Biochemist: The target is large ribosomal subunit protein uL18: MNKSKIKKQRIERRRKRIRAKASGTSSIPRLSVYRSNKYIYAQLIDDSLKNTIVSMSSAKVKGKTFVERSRETGKQLAKAAEAKKINKIVFDRGGFKYAGRVKALAEGAREGGLEF

The starting minibinder is: EEEEGFTEEERELARMLRRVAGPYAGPAVRLMKEAVRAGIDVEDAFDIMMQFLIQRRINPERARRIFREFRRRVRRAAQ

This is the structural model for those sequences.
Amino acid sequence: MNKSKIKKQRIERRRKRIRAKASGTSSIPRLSVYRSNKYIYAQLIDDSLKNTIVSMSSAKVKGKTFVERSRETGKQLAKAAEAKKINKIVFDRGGFKYAGRVKALAEGAREGGLEF
Amino acid sequence: EEEEGFTEEERELARMLRRVAGPYAGPAVRLMKEAVRAGIDVEDAFDIMMQFLIQRRINPERARRIFREFRRRVRRAAQ
């Protein structure tokens, strides 16, 4: 079995496990994270309504490094959430390790006022 | 209303996904649409949609087959 296929299978198993432990509501939505080589993308999900309340991507965010842009993405997400009167969330790292860009996004979101 | 503002291609994908994703088909396609509007390329936008579907207990292999068939139809229509 090639290494790329094994890596994809491990990521999908992690996503299934994380799903079992995290769920969001309208008042305390779930902050869902996606990371690729090019982007970090975050959304606040109301799992009861099957709806994304706000979202933010690093695609149009300025910064010298991907980590810096990830932190700024988190800050902008928190600002958008504040406009919707949301200050508490459940963090869902989506099968990604809590490190690097994912950690920076979370730190930016906390700096912007989100509690988790 | 969940398909408000969808292009014909987006409605087609939602229709194809409905068999496996039920009421999550429209929301899943909207997530992909919003990701593309935010500047994320189609392959990563598809992965975002897949993450959502996996979180809702949708079989990823079935959803991938549907997306591959959708892309095939779009390519044929463009010829």

Everything we say about structures and binding comes from computational prediction, not measurement.

After D47L/R56E, is the binder predicted to attach better?

Structural biologist: No, far less well. In the parent, binder Asp47 hydrogen-bonds to and lies against target Tyr34, while binder Arg56 forms a salt bridge with the target's own Asp47. Leucine cannot make that hydrogen bond, and glutamate would repel the aspartate. Either could explain why the variant has no reliable placement.

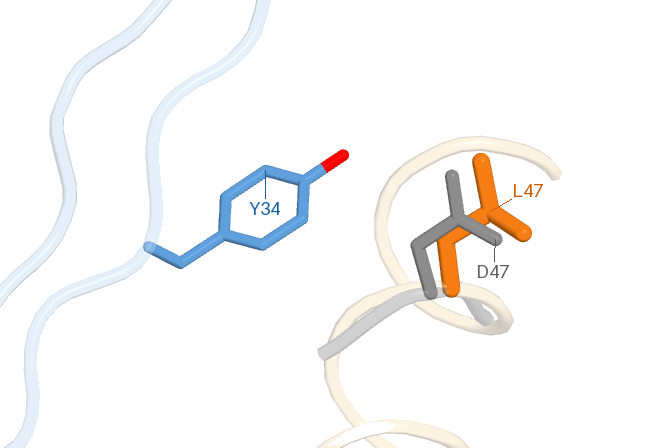
D47L overlaid on the parent's pose near target Tyr34, with the old side chain gray, the new one orange and target residues blue. Here and below, any dashes link polar atoms that lie close in one sampled model; a bond that most other predictions lack is treated as absent in the text.

Biochemist: Is the Y24D/L53I design predicted to bind more strongly?

Structural biologist: No, it appears to bind far more weakly, with no convincing docked position. Binder Tyr24 rests against target Lys50 in the parent, while binder Leu53 has no consistent target contact. This pair alone cannot tell us which substitution is responsible.

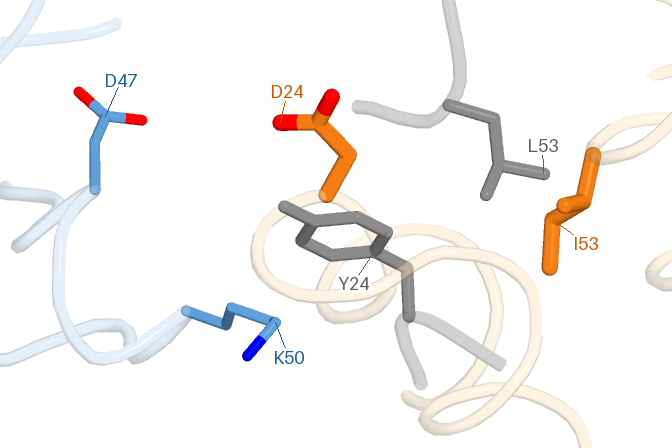
Y24D/L53I overlaid on the parent's pose, with target Asp47 and Lys50.

Biochemist: Were the binder to carry I40W, how would it fare?

Structural biologist: Likely far worse than the parent, and its placement becomes uncertain. Ile40, in a binder loop, nestles against target Tyr39, Tyr41 and Ser57. Tryptophan is also hydrophobic, but probably too bulky for that space.

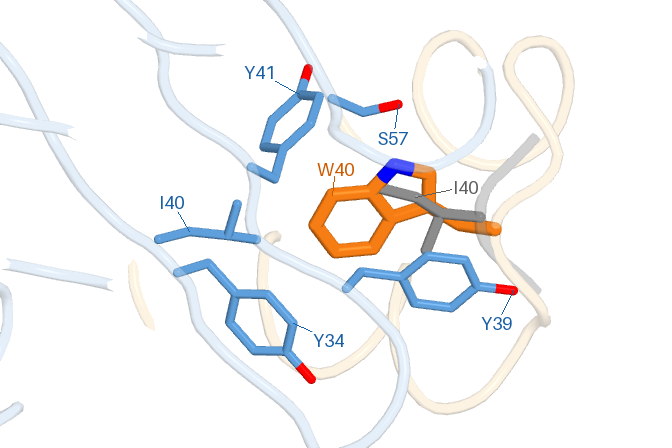
I40W overlaid on the parent's pose, with target Tyr39, Tyr41 and Ser57.

Biochemist: Is Y24G something I'd regret ordering?

Structural biologist: Probably; predicted binding gets worse, and no clear pose emerges. Glycine removes the side chain that meets target Lys50, and may also loosen the binder's second helix. The starting sequence remains the parent.

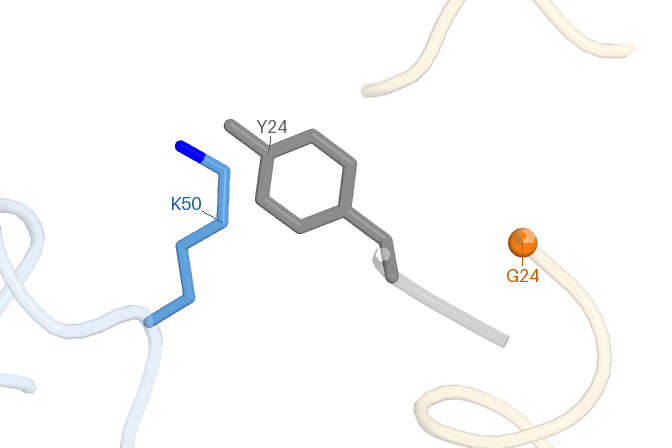
Y24G beside target Lys50.

Biochemist: With L31N/E61D, does the modelled binder attach better?

Structural biologist: Yes, it is predicted to attach better, and both substitutions carry forward. Binder Leu31 only grazes target Tyr41, Gln43 and Thr52, whereas Asn31 hydrogen-bonds to Gln43 and Thr52. Binder Asp41 also gains packing against target Tyr39. Binder position 61 has no consistent contact either way, so an amide suiting those polar strand residues is the likelier explanation, though it is not isolated.

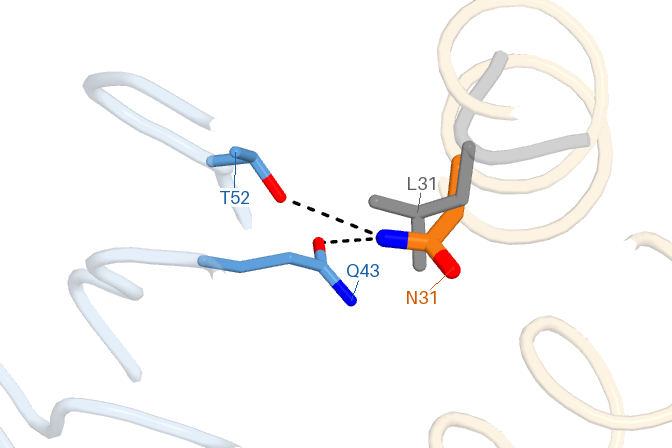
L31N with target Gln43 and Thr52.

Biochemist: Is the R65D design predicted to bind more strongly?

Structural biologist: No, it appears comparable. Neither arginine nor aspartate at this position in the binder's fourth helix keeps contact with the target, which may be why reversing the charge matters little. The parent keeps Arg65.

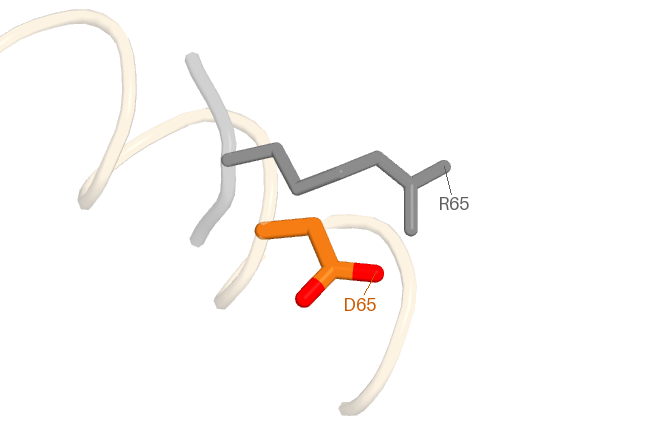
R65D, with no target residue near enough to draw.

Biochemist: How would a binder carrying P27V/Q51W fare?

Structural biologist: Likely far worse than the parent. Binder Pro27 touches target Lys50, and valine reaches target Ile45 and Asn51 as well. Binder Gln51 hydrogen-bonds to the backbone of target Val33, whereas tryptophan lies against target Ile11, Arg14, Tyr34 and Phe96.

The whole binder shifts. Its Glu2 picks up target Asn51 and Thr52, but its Ala35 and Ile40 leave target Tyr41, and its Ala38 loses a backbone hydrogen bond to target Ser57. The new contacts apparently fail to make up for the original fit.

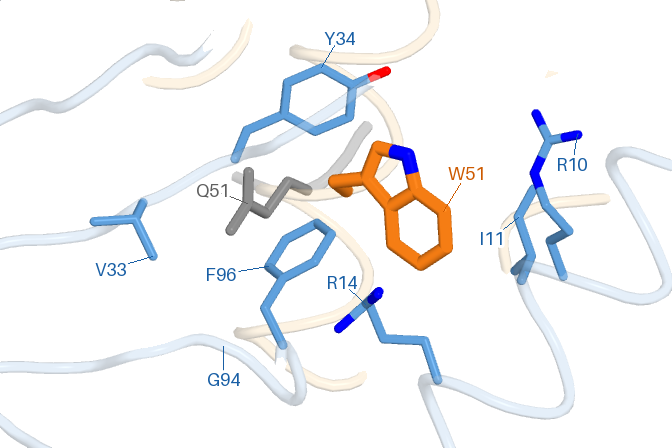
Q51W with target Ile11, Arg14, Val33, Tyr34 and Phe96.

Biochemist: Would I regret ordering M32R/E34R?

Structural biologist: No, it improves predicted binding and becomes the parent. Binder Glu34 only brushes target Tyr41, while Arg34 lies against target Thr52 and Ser55. Binder Gln55 also gains a hydrogen bond to target Ser32. Binder position 32 has no lasting contact before or after. Arginine's reach at 34 may help, but the credit belongs to the pair.

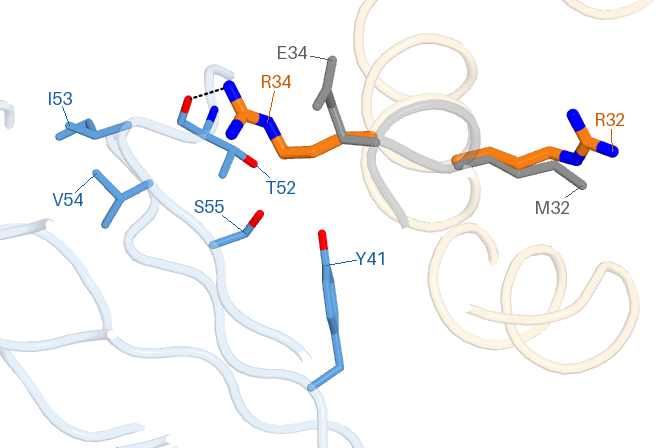
M32R/E34R with target Tyr41, Thr52 and Ser55.

Biochemist: After R34E/I40P, is the binder expected to attach better?

Structural biologist: No, far less well, and it cannot be placed with confidence. The design replaces both binder Arg34, against target Thr52 and Ser55, and binder Ile40, against target Tyr39, Tyr41 and Ser57. Proline could fill that space poorly and distort the loop, though the charge reversal might contribute.

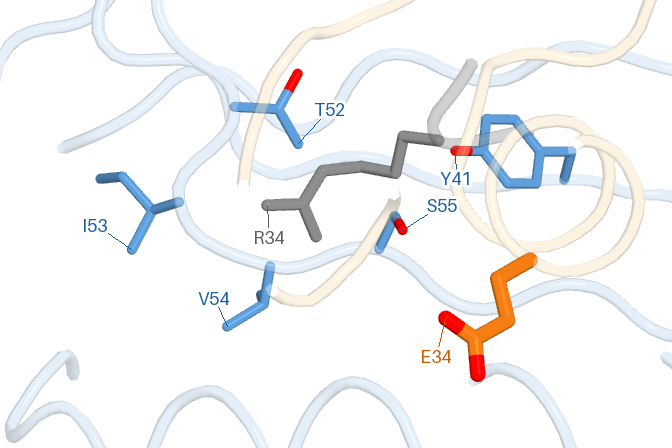
R34E overlaid on the parent's pose, with target Tyr41, Thr52 and Ser55.

Biochemist: Is R30W/G39W predicted to bind more strongly?

Structural biologist: No, it appears far weaker, without a dependable pose. In the parent, binder Arg30 skims target Lys50 and Asn51, and binder Gly39 skims target Tyr39, Ala59 and Lys60. Light contact need not mean room for tryptophan, and the loop may need glycine's flexibility.

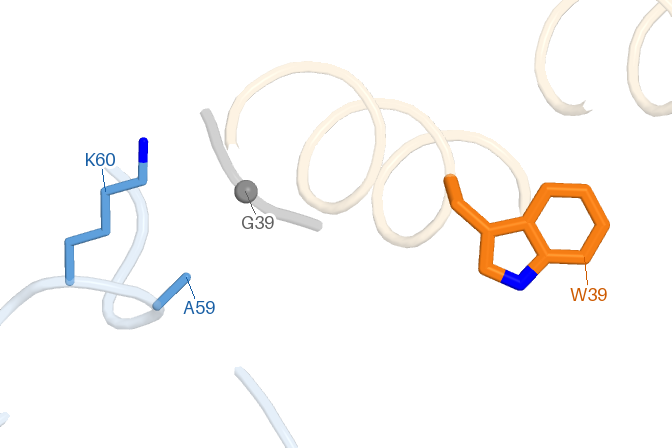
G39W overlaid on the parent's pose, with target Ala59 and Lys60.

Biochemist: Were this parent to carry Y24D alone, how would it fare?

Structural biologist: Likely better, so it is the new parent. Binder Asp24 keeps tyrosine's packing against target Lys50 and adds a salt bridge, a plausible source of the gain. Binder Arg56 now meets Lys50 too and hydrogen-bonds to the backbone of target Asp47, while binder Pro23 leaves Lys50. Binder Gln55 trades hydrogen bonding with target Arg30 and Ser32 for the backbone of target Ala22.

This casts suspicion on L53I in the earlier pair, although the parent has also changed since then.

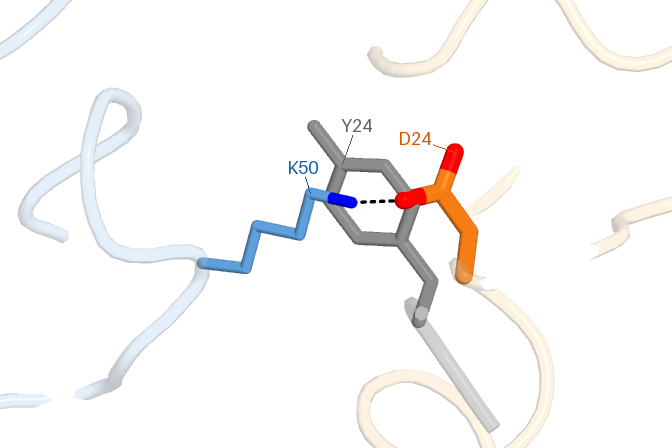
Y24D beside target Lys50.

Biochemist: Is D44Y/R64K an order I'd regret?

Structural biologist: Probably; predicted binding gets far worse, with no settled pose. Binder Asp44 hydrogen-bonds to target Tyr34 and Ser36 and fits against Tyr34 and Tyr39, an arrangement a large ring seems unlikely to reproduce. R64K is conservative and has no stable contact to lose in this parent, so I suspect D44Y.

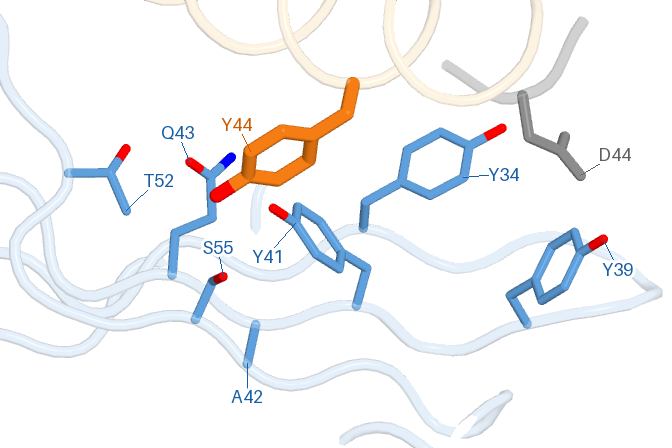
D44Y overlaid on the parent's pose, with target Tyr34, Tyr39 and Tyr41.

Biochemist: Does R34S/D44M make the modelled binder attach better?

Structural biologist: No, it is predicted to attach far less well, and its position is unclear. Serine shortens the binder side chain touching target Thr52. Methionine is more flexible than tyrosine, but likewise lacks the carboxylate that binder Asp44 offers target Tyr34 and Ser36, which may be the greater loss.

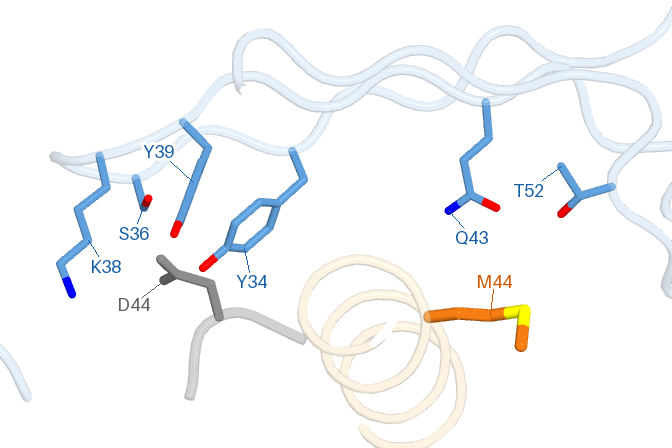
D44M overlaid on the parent's pose, with target Tyr34, Ser36 and Tyr39.

Biochemist: Is the I54M design predicted to bind more strongly?

Structural biologist: No, it appears to bind far more weakly and has no trustworthy placement. Binder Ile54 only grazes target Arg19 in the parent, so the contacts do not explain such a large effect.

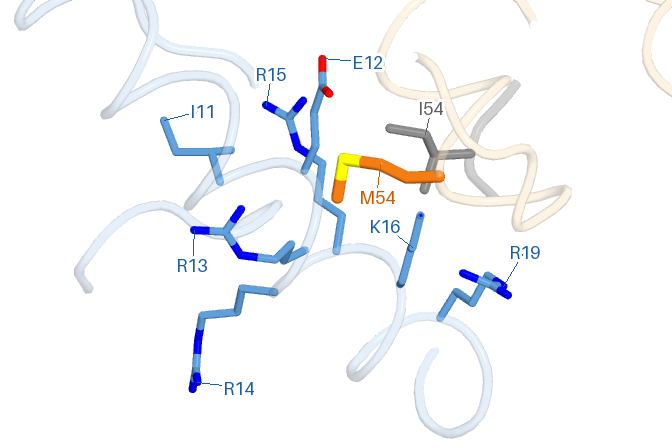
I54M overlaid on the parent's pose, with target Arg15, Lys16 and Arg19.

Biochemist: How would R34E fare on its own?

Structural biologist: Likely on par with the parent, which keeps Arg34. Arginine's packing against target Thr52 gives way to glutamate's faint contact with target Tyr41 and Thr52. Arg34 therefore seems dispensable here, which cautions against crediting it for the M32R/E34R gain. It also points to I40P and D44M as the likelier culprits in their pairs.

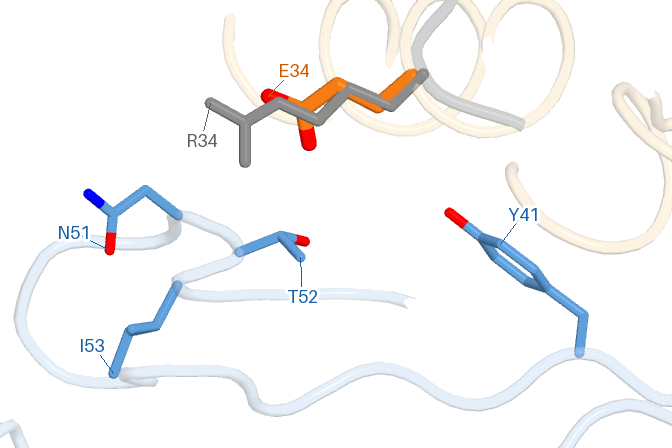
R34E with target Tyr41 and Thr52.

Biochemist: Would I regret ordering D44L/I48H?

Structural biologist: Probably; computed binding gets far worse, with no reliable docking. Leucine cannot supply binder Asp44's hydrogen bonds to target Tyr34 and Ser36. Histidine puts a polar ring where binder Ile48 presses against target Tyr34 and Tyr41. Either could do the damage.

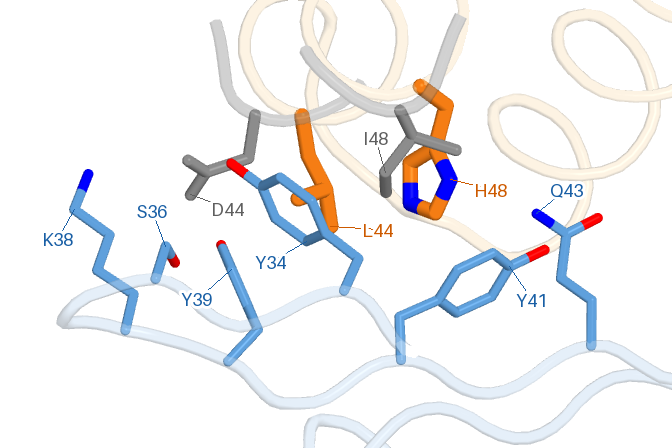
D44L/I48H overlaid on the parent's pose, with target Tyr34, Ser36, Tyr39 and Tyr41.

Biochemist: Which design is best overall?

Structural biologist: The one carrying Y24D/L31N/M32R/E34R/E61D, predicted to bind far better than the start, with a confidently modelled interface: EEEEGFTEEERELARMLRRVAGPDAGPAVRNRKRAVRAGIDVEDAFDIMMQFLIQRRINPDRARRIFREFRRRVRRAAQ

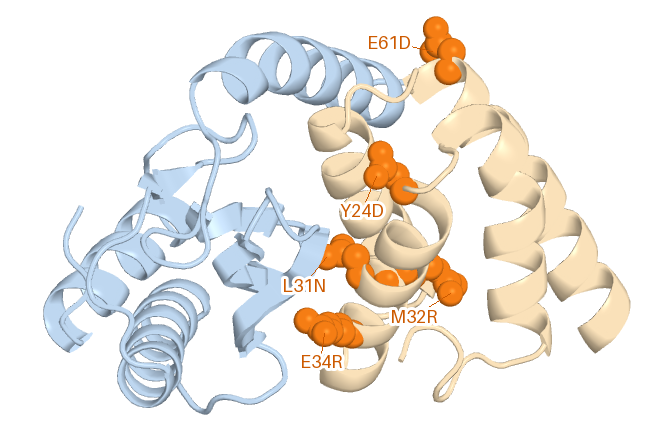
The final complex, with the target pale blue, the binder pale orange and side chains that differ from the start as orange spheres.

Biochemist: What does this target want from a binder?

Structural biologist: The predictions favor a close fit to target Tyr34, Tyr39 and Tyr41. The binder covers them with branched hydrophobic side chains at Ile40 and Ile48, while its Asp44 and Asp47 offer short carboxylates to Tyr34. Around that core, they favor acidic binder residues facing lysines, Asp24 at target Lys50 and Asp41 at target Lys38, and probably a small amide at binder position 31 for target Gln43 and Thr52. Binder Gln51, Gln55 and Arg56 add hydrogen bonds to the target's backbone.

Binder positions 34 and 65 tolerate charge reversal. The predictions disfavor tryptophan at 40, glycine at 24 and methionine at 54. On the less certain evidence of paired substitutions, they also argue against replacing binder Asp44, putting proline at 40 or adding tryptophan at 30, 39 or 51.